Mutations in a minibinder designed against cytosine deaminase

Target, cytosine deaminase: MDDSKGLALAFEEAKISYDEGGVPIGAALIAADGKVLGRGRNMRVQSSNPILHGETSCLQNAGRLPSSAYKGSTMYTTLSPCDMCTGACILYGIARVVIGENKTFLGGEAYLRQRGVEVVVLDSAECRGLMERFIAEKPEVWNEDIGVEERVYSREGVEAPSV

Starting binder: GLGGSSNQELIKALKKIMYAFFKVAWESQREIDRVIRELWREAKKSENPETAKKMIKFLEKLKYKIGDSTDEVEKEGLKIIEELREEDQ

Predicted starting complex, target first:
């Protein structure tokens, strides 16, 4: 599957989460042959579930799969994966992780790479713009989702509003 | 050696270097995160938290610079690996 096409599936999930009032992070798991194994979105707000990030929600929705189904697969995600989601991708032997953006959050990309997972960052303005909008509107919800009380940005252009 | 016997040996050597770099990058980013958490706790206790906040900003910037380096290393390394594989076909 073309990486821009796979990321578009993840972004549609992010938009759905945003429209639901949730954290706008989406993911799609694509098999080696291009089949969509699952899609998902962050469900922190919608289901009161801190474990269902975009990637873990995607894995849940893909359902029970044999280990061979993950071989050569790609996880598309709109945002750099946190430690939890990084571990899930490693655990199941997902071959590639394609990330929409890593400017609003930088997660476990180095660890994915160190464990032999290919990582591609597409620098999607759409993914970044949606996250920047959400962070501006609901910074406390975003801080909860990444386990912090306050964030100080070191990259230009993204900052949670003062309360 | 490494360049004379086959491109597969060159690919193996390059991957070994890349993975060693990714390991150091990950370890550095984990330590940065740990120190940032400590600095936030100290900043909340302090009547004058501005120095701690400046250090947090510096450390977040460093974390992102390390991240950019790992992305660039993988992009360039995969390009070279693909070229070496194509030469062998």
């Amino acid at each position: 599957m073309d990486d821009s096409k796979g990321l578009a599936l993840a972004f549609e999930e992010a938009k759905i989460s945003y429209d639901e009032g949730g954290v706008p992070i989406g993911a799609a798991l694509i098999a080696a042959d291009g089949k969509v194994l699952g899609r998902g979105r962050n469900m922190r707000v919608q289901s009161s579930n801190p474990i269902l990030h975009g990637e873990t929600s995607c894995l849940q929705n893909a359902g029970r799969l044999p280990s061979s189904a993950y071989k050569g697969s790609t996880m598309y995600t709109t945002l750099s994966p946190c430690d939890m989601c990084t571990g899930a991708c490693i655990l199941y032997g997902i071959a590639r992780v394609v990330i929409g953006e890593n400017k609003t959050f930088l997660g476990g990309e180095a660890y994915l790479r160190q464990r032999g997972v290919e990582v591609v960052v597409l620098d999607s303005a759409e993914c970044r713009g949606l996250m920047e909008r959400f962070i501006a509107e609901k910074p406390e919800v975003w801080n909860e989702d990444i386990g912090v009380e306050e964030r100080v940005y070191s990259r230009e252009g993204v900052e949670a509003p003062s309360v | 050696g490494l360049g004379g016997s086959s491109n597969q040996e060159l690919i193996k050597a390059l991957k070994k270097i890349m993975y060693a770099f990714f390991k150091v990058a990950w370890e550095s980013q984990r330590e940065i995160d740990r120190v940032i958490r400590e600095l936030w706790r100290e900043a909340k206790k302090s009547e004058n938290p501005e120095t701690a906040k400046k250090m947090i900003k510096f450390l977040e910037k460093l974390k992102y610079k390390i991240g950019d380096s790992t992305d660039e290393v993988e992009k360039e390394g995969l390009k070279i690996i693909e070229e070496l594989r194509e030469e062998d076909q």

All structures and binding outcomes described here were computed, not measured.

The first mutant of the binder, p.Met18Lys + p.Tyr19Arg + p.Phe22Tyr, was predicted to be neutral. Position 18 made no lasting contact as either residue. Tyr19 had rested against target Gly116, which arginine only grazed, while either ring at position 22 lay against target Arg113 and Gln114. The starting binder remained the parent sequence, the best design so far and the basis for the next mutant.

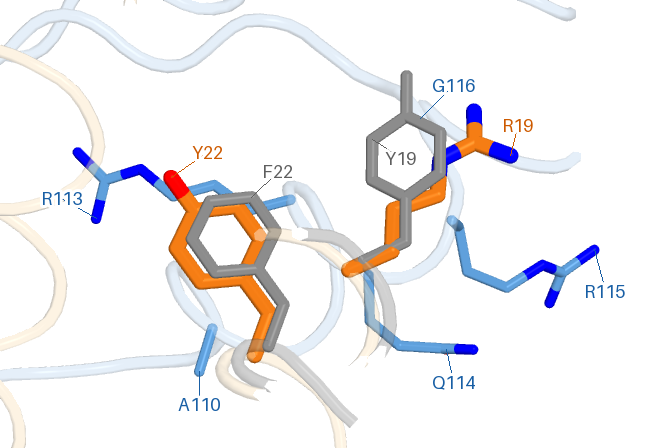
Mutations p.Phe22Tyr + p.Tyr19Arg near target Arg113, Gln114 and Gly116, with old side chains gray, new ones orange and target residues blue. The close-ups each come from a single predicted structure, whose polar contacts are dashed; some don't hold up in repeat predictions, and the text doesn't count them.

Mutant p.Lys75Glu ranked worse and was dropped. Binder Lys75 had no stable contact with the target, yet the mutant could not be placed with confidence. The contacts did not explain this result.

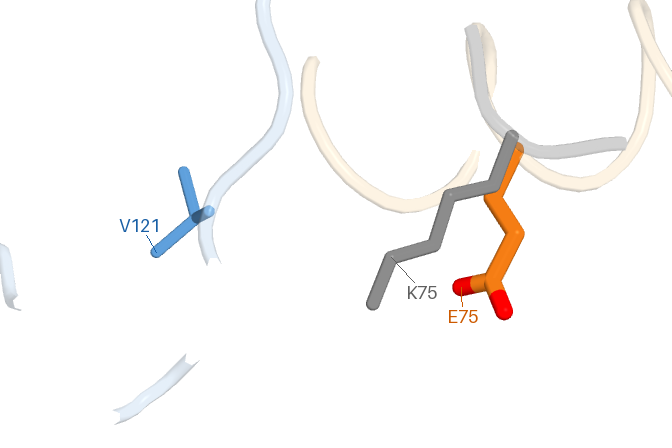
Mutation p.Lys75Glu, shown with target Val121.

With p.Tyr19Arg + p.Phe22Tyr + p.Glu74Gln, predicted binding was far stronger, and all three mutations entered the parent sequence. Glutamine replaced the salt bridge to target Arg113 with a hydrogen bond, kept the bond to the backbone of target Val119 and added contact with its neighbor Glu118. An amide can both donate and accept hydrogen bonds, and may suit a site beside an acid better than a carboxylate does. Since the other two mutations had appeared in a neutral mutant, p.Glu74Gln was the likeliest contributor, although it was never tested alone.

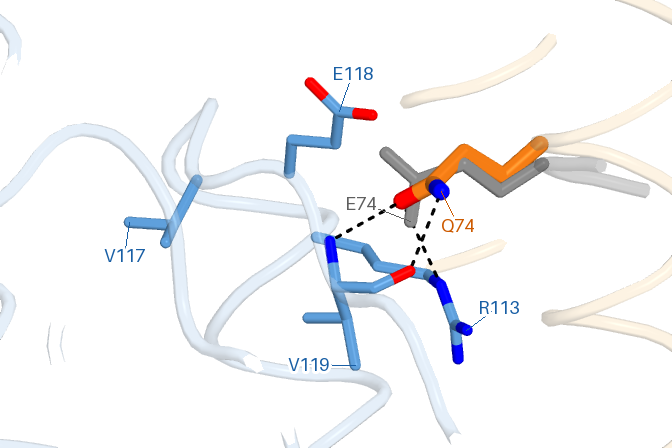
Mutation p.Glu74Gln among target Arg113, Val117, Glu118 and Val119.

Mutant p.Trp40Glu was predicted to be strongly deleterious and was discarded. The indole had lain against target Glu150 and Val152, which glutamate only brushed, and binder Lys23, Trp26 and Tyr64 also lost contacts. In this parent sequence, the mutation apparently gave up nonpolar contact without finding a partner for the new charge.

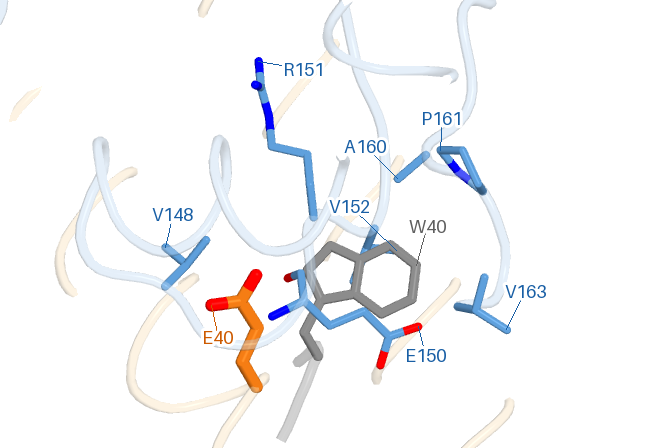
Mutation p.Trp40Glu beside target Val148, Glu150, Arg151 and Val152.

The combination p.Asp33Ser + p.Glu60Lys + p.Tyr64Glu ranked far worse. Binder Asp33 and Glu60 had both touched target Tyr153, and their replacements did not. Binder Tyr64 had hydrogen-bonded to the target backbone at Lys103 and Arg155 while nestling against target Leu106, Ser154 and Arg155, whereas glutamate made only glancing contacts. The salt bridge from binder Asp68 to target Arg155 also disappeared. Any of these losses could have mattered, and the parent sequence was kept.

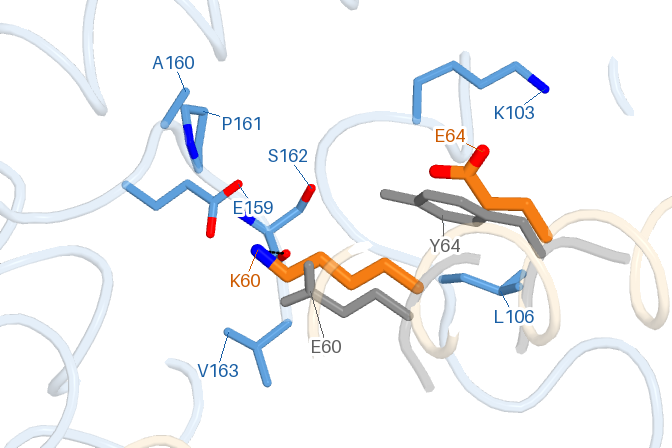
Mutations p.Tyr64Glu + p.Glu60Lys with target Lys103, Leu106 and Glu159.

Predicted binding was far weaker for p.Arg19Glu + p.Ile36Met + p.Tyr64Arg, which was set aside. In the parent sequence, Arg19 had skimmed target Gln114, Ile36 had touched target Val152, and Tyr64 had bridged target loops. Losing that bridge was a plausible cause, but no reliable model of the complex emerged to show it.

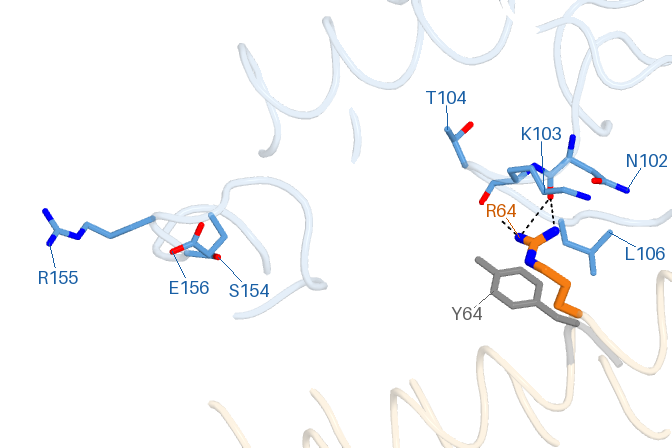
Mutation p.Tyr64Arg near target Lys103, Leu106 and Arg155.

Mutant p.Lys23Asp + p.Lys53Val + p.Tyr64Lys was expected to hurt greatly and was not retained. Its position on the target was uncertain. Binder Lys53 had lacked a steady partner, so suspicion fell more on the loss of Tyr64 or of Lys23, which had leaned on target Gln114.

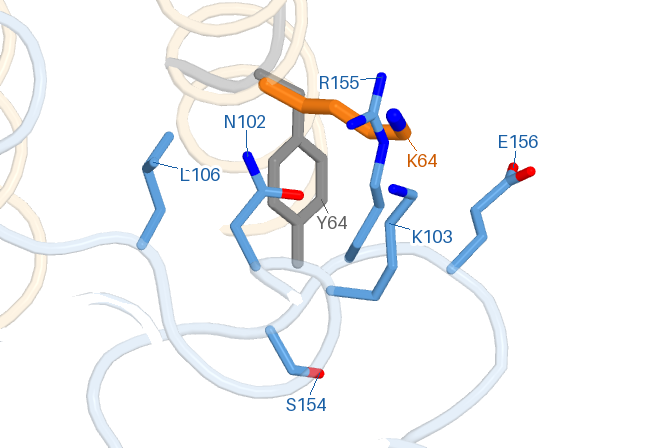
Mutation p.Tyr64Lys laid onto the parent sequence's pose, with target Lys103, Leu106 and Arg155.

Mutant p.Ile36Ala + p.Tyr64Asp + p.Leu78Pro ranked far worse than the parent sequence, which stayed in place. No trustworthy binding arrangement was found. The mutations shortened the side chain facing target Val152, removed the ring beside target Leu106 and put proline, which tends to break helices, where leucine had met target Glu118. Their effects could not be separated.

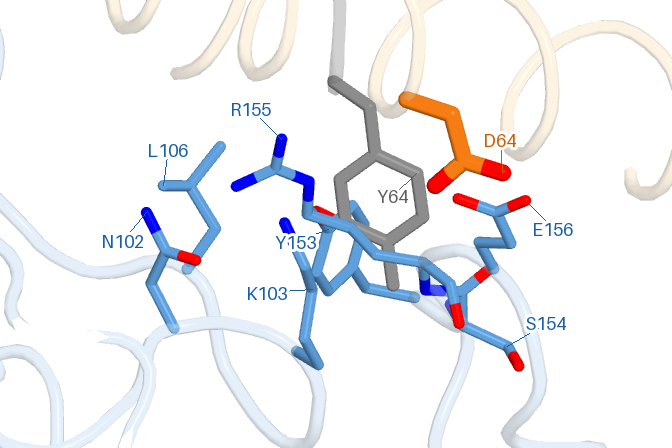
Mutation p.Tyr64Asp with target Lys103, Leu106, Tyr153 and Arg155.

For p.Gln29Lys + p.Asp33Ser + p.Ile36Leu, predicted binding was much weaker, and the mutant was dropped. Binder Gln29 had only grazed target Leu106 and Ala110, while Asp33 and Ile36 had met target Tyr153 and Val152, respectively. The fit to that loop may have suffered, but the modelled complex was too uncertain to tell.

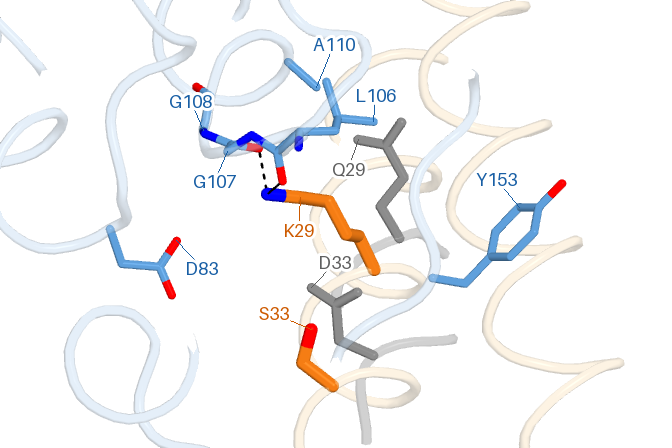
Mutations p.Gln29Lys + p.Asp33Ser near target Leu106, Ala110 and Tyr153.

The single mutant p.Tyr64Trp was predicted to bind worse and was not kept. Tryptophan preserved the contacts with target Leu106, Ser154 and Arg155, but bonded to the target backbone at Asn102 instead of Lys103 and Arg155. Binder Trp40 also lost touch with target Val152. The larger ring may have been harder to accommodate between the loops.

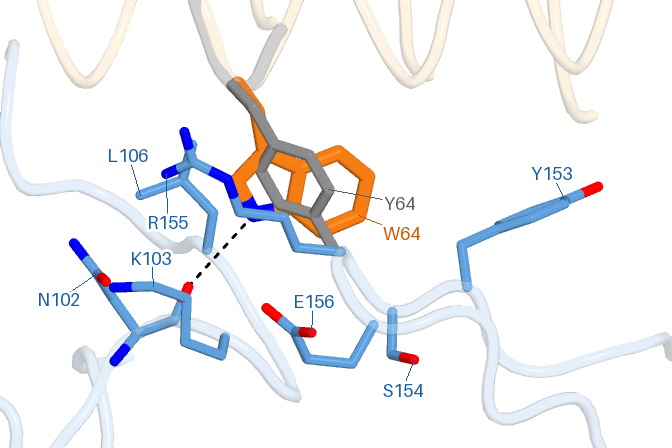
Mutation p.Tyr64Trp among target Asn102, Leu106, Ser154 and Arg155.

Mutant p.Tyr64His ranked better and became the parent sequence. Histidine stayed against target Leu106 but gave up tyrosine's backbone hydrogen bonds. Elsewhere, binder Glu60 gained a salt bridge to target Arg151, and binder Gln74 settled against target Val119. The local contacts alone did not explain the gain, though a smaller ring may have let the rest of the helix seat better.

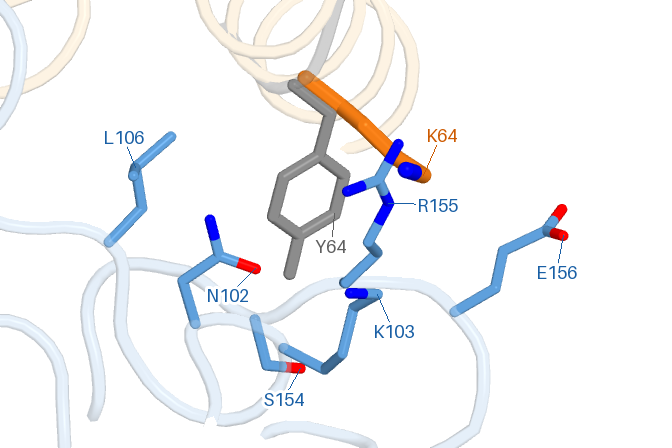
Mutation p.Tyr64Lys laid onto the earlier pose, with target Asn102, Leu106 and Arg155.

Between those two single mutants in the order of testing, while the parent sequence still carried Tyr64, p.Lys53Phe + p.Tyr64Lys + p.Thr70Gln had been predicted to be strongly deleterious and was discarded. It removed both the ring at position 64 and the threonine that hydrogen-bonded to target Arg113. It could not be reliably positioned, so neither loss could be singled out.

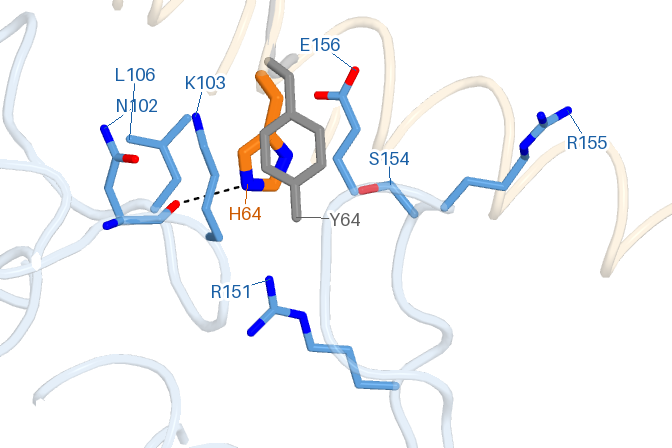
Mutation p.Tyr64His with target Asn102, Leu106, Arg151 and Arg155.

Made from the His64 parent sequence, p.Asp33Glu + p.Glu60Asp + p.Gly67Asp was expected to help and was carried forward. Position 33 had no persistent contact before or after, and shortening Glu60 removed its salt bridge to target Arg151. Where glycine had scarcely reached the target, Asp67 lay against target Leu106 and Glu109. This added contact, or a steadier helix without glycine, may have outweighed the like charge of Glu109.

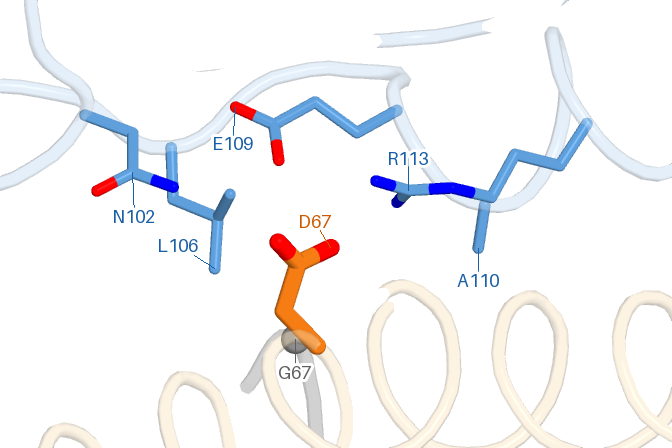
Mutation p.Gly67Asp beside target Leu106, Glu109 and Arg113.

Mutant p.Tyr22Phe + p.Trp40Glu + p.Asp71Ala was predicted to bind better and replaced the parent sequence. Phe22 kept the contacts with target Arg113 and Gln114, while Ala71 gave up a salt bridge to Arg113. This time Glu40 formed a salt bridge with target Arg151 and a hydrogen bond to the backbone of target Val152. Binder Glu33 also paired with Arg151, and binder Arg37 bonded to the target backbone at Ile146 and Gly147. Glutamate at position 40, so costly earlier, thus seemed to depend on surroundings that gave its charge a partner, although its own share of the gain was unknown.

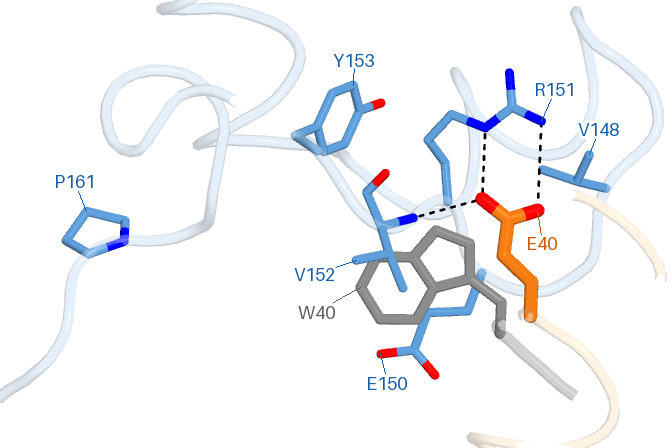
Mutation p.Trp40Glu with target Glu150, Arg151, Val152 and Tyr153.

With p.Lys23Ser + p.Ile56Met + p.His64Gln, the binder ranked far worse, and the parent sequence stood. Ser23 hydrogen-bonded to target Gln114, where lysine had rested, and Met56 reached target Tyr153 as well as Val152. Gln64, however, touched target Lys103 in place of histidine's contact with Leu106 and backbone bond to Asn102. Binder Glu40 and Asp60 also lost hydrogen bonds to target Val152 and Ser154, respectively. The new contacts apparently did not repay these losses.

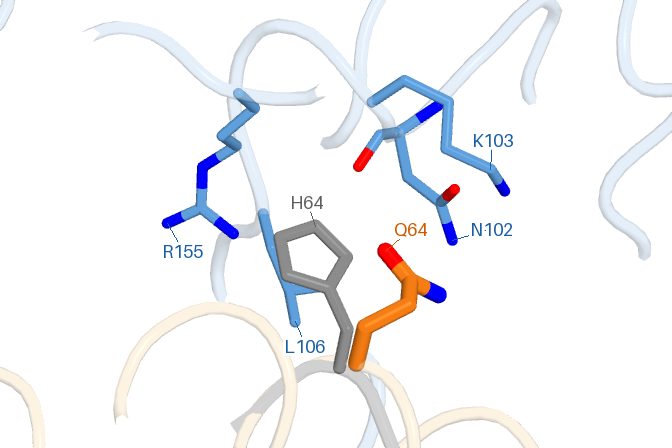
Mutation p.His64Gln among target Asn102, Lys103, Leu106 and Arg155.

Mutant p.Arg37Met ranked about the same and was not adopted. Methionine only brushed the target, giving up arginine's backbone bonds to target Ile146 and Gly147, but it also removed a positive charge near target Arg151. These effects may have cancelled.

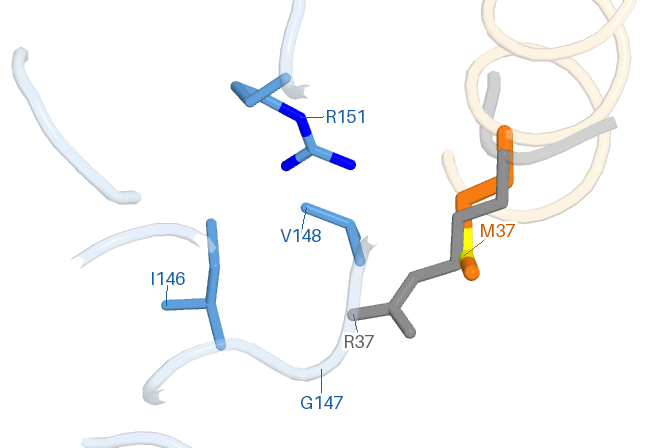
Mutation p.Arg37Met near target Ile146, Gly147, Val148 and Arg151.

The best design overall carried p.Tyr19Arg + p.Asp33Glu + p.Trp40Glu + p.Glu60Asp + p.Tyr64His + p.Gly67Asp + p.Asp71Ala + p.Glu74Gln. It ranked far better than the starting binder, and its interface was predicted with confidence.

Final binder: GLGGSSNQELIKALKKIMRAFFKVAWESQREIERVIRELEREAKKSENPETAKKMIKFLDKLKHKIDDSTAEVQKEGLKIIEELREEDQ

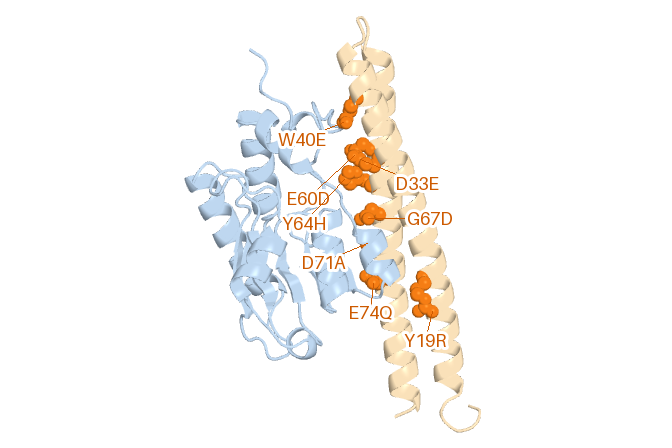
The final complex, with the target pale blue, the binder pale orange and side chains that differ from the start as orange spheres.

Against this target, the predictions favored a first binder helix with aromatic residues at positions 22 and 26, covering target Ala110, Tyr111, Arg113 and Gln114. Phenylalanine and tyrosine both served at 22, while Trp26 was never varied. Further along, the favored design paired glutamates at 33 and 40 with target Arg151. On the second helix, the predictions favored a compact ring, histidine, at 64 against target Leu106. As parts of combined mutations, they also favored aspartate at 67 near target Arg113 and a neutral amide at 74, bonded to Arg113 and the target strand at Val117 and Val119. They argued against tryptophan at 64, glutamate at 75 and an acid at 40 that lacked a positive partner. Every mutant without a ring at 64 ranked far worse, although each also carried other mutations.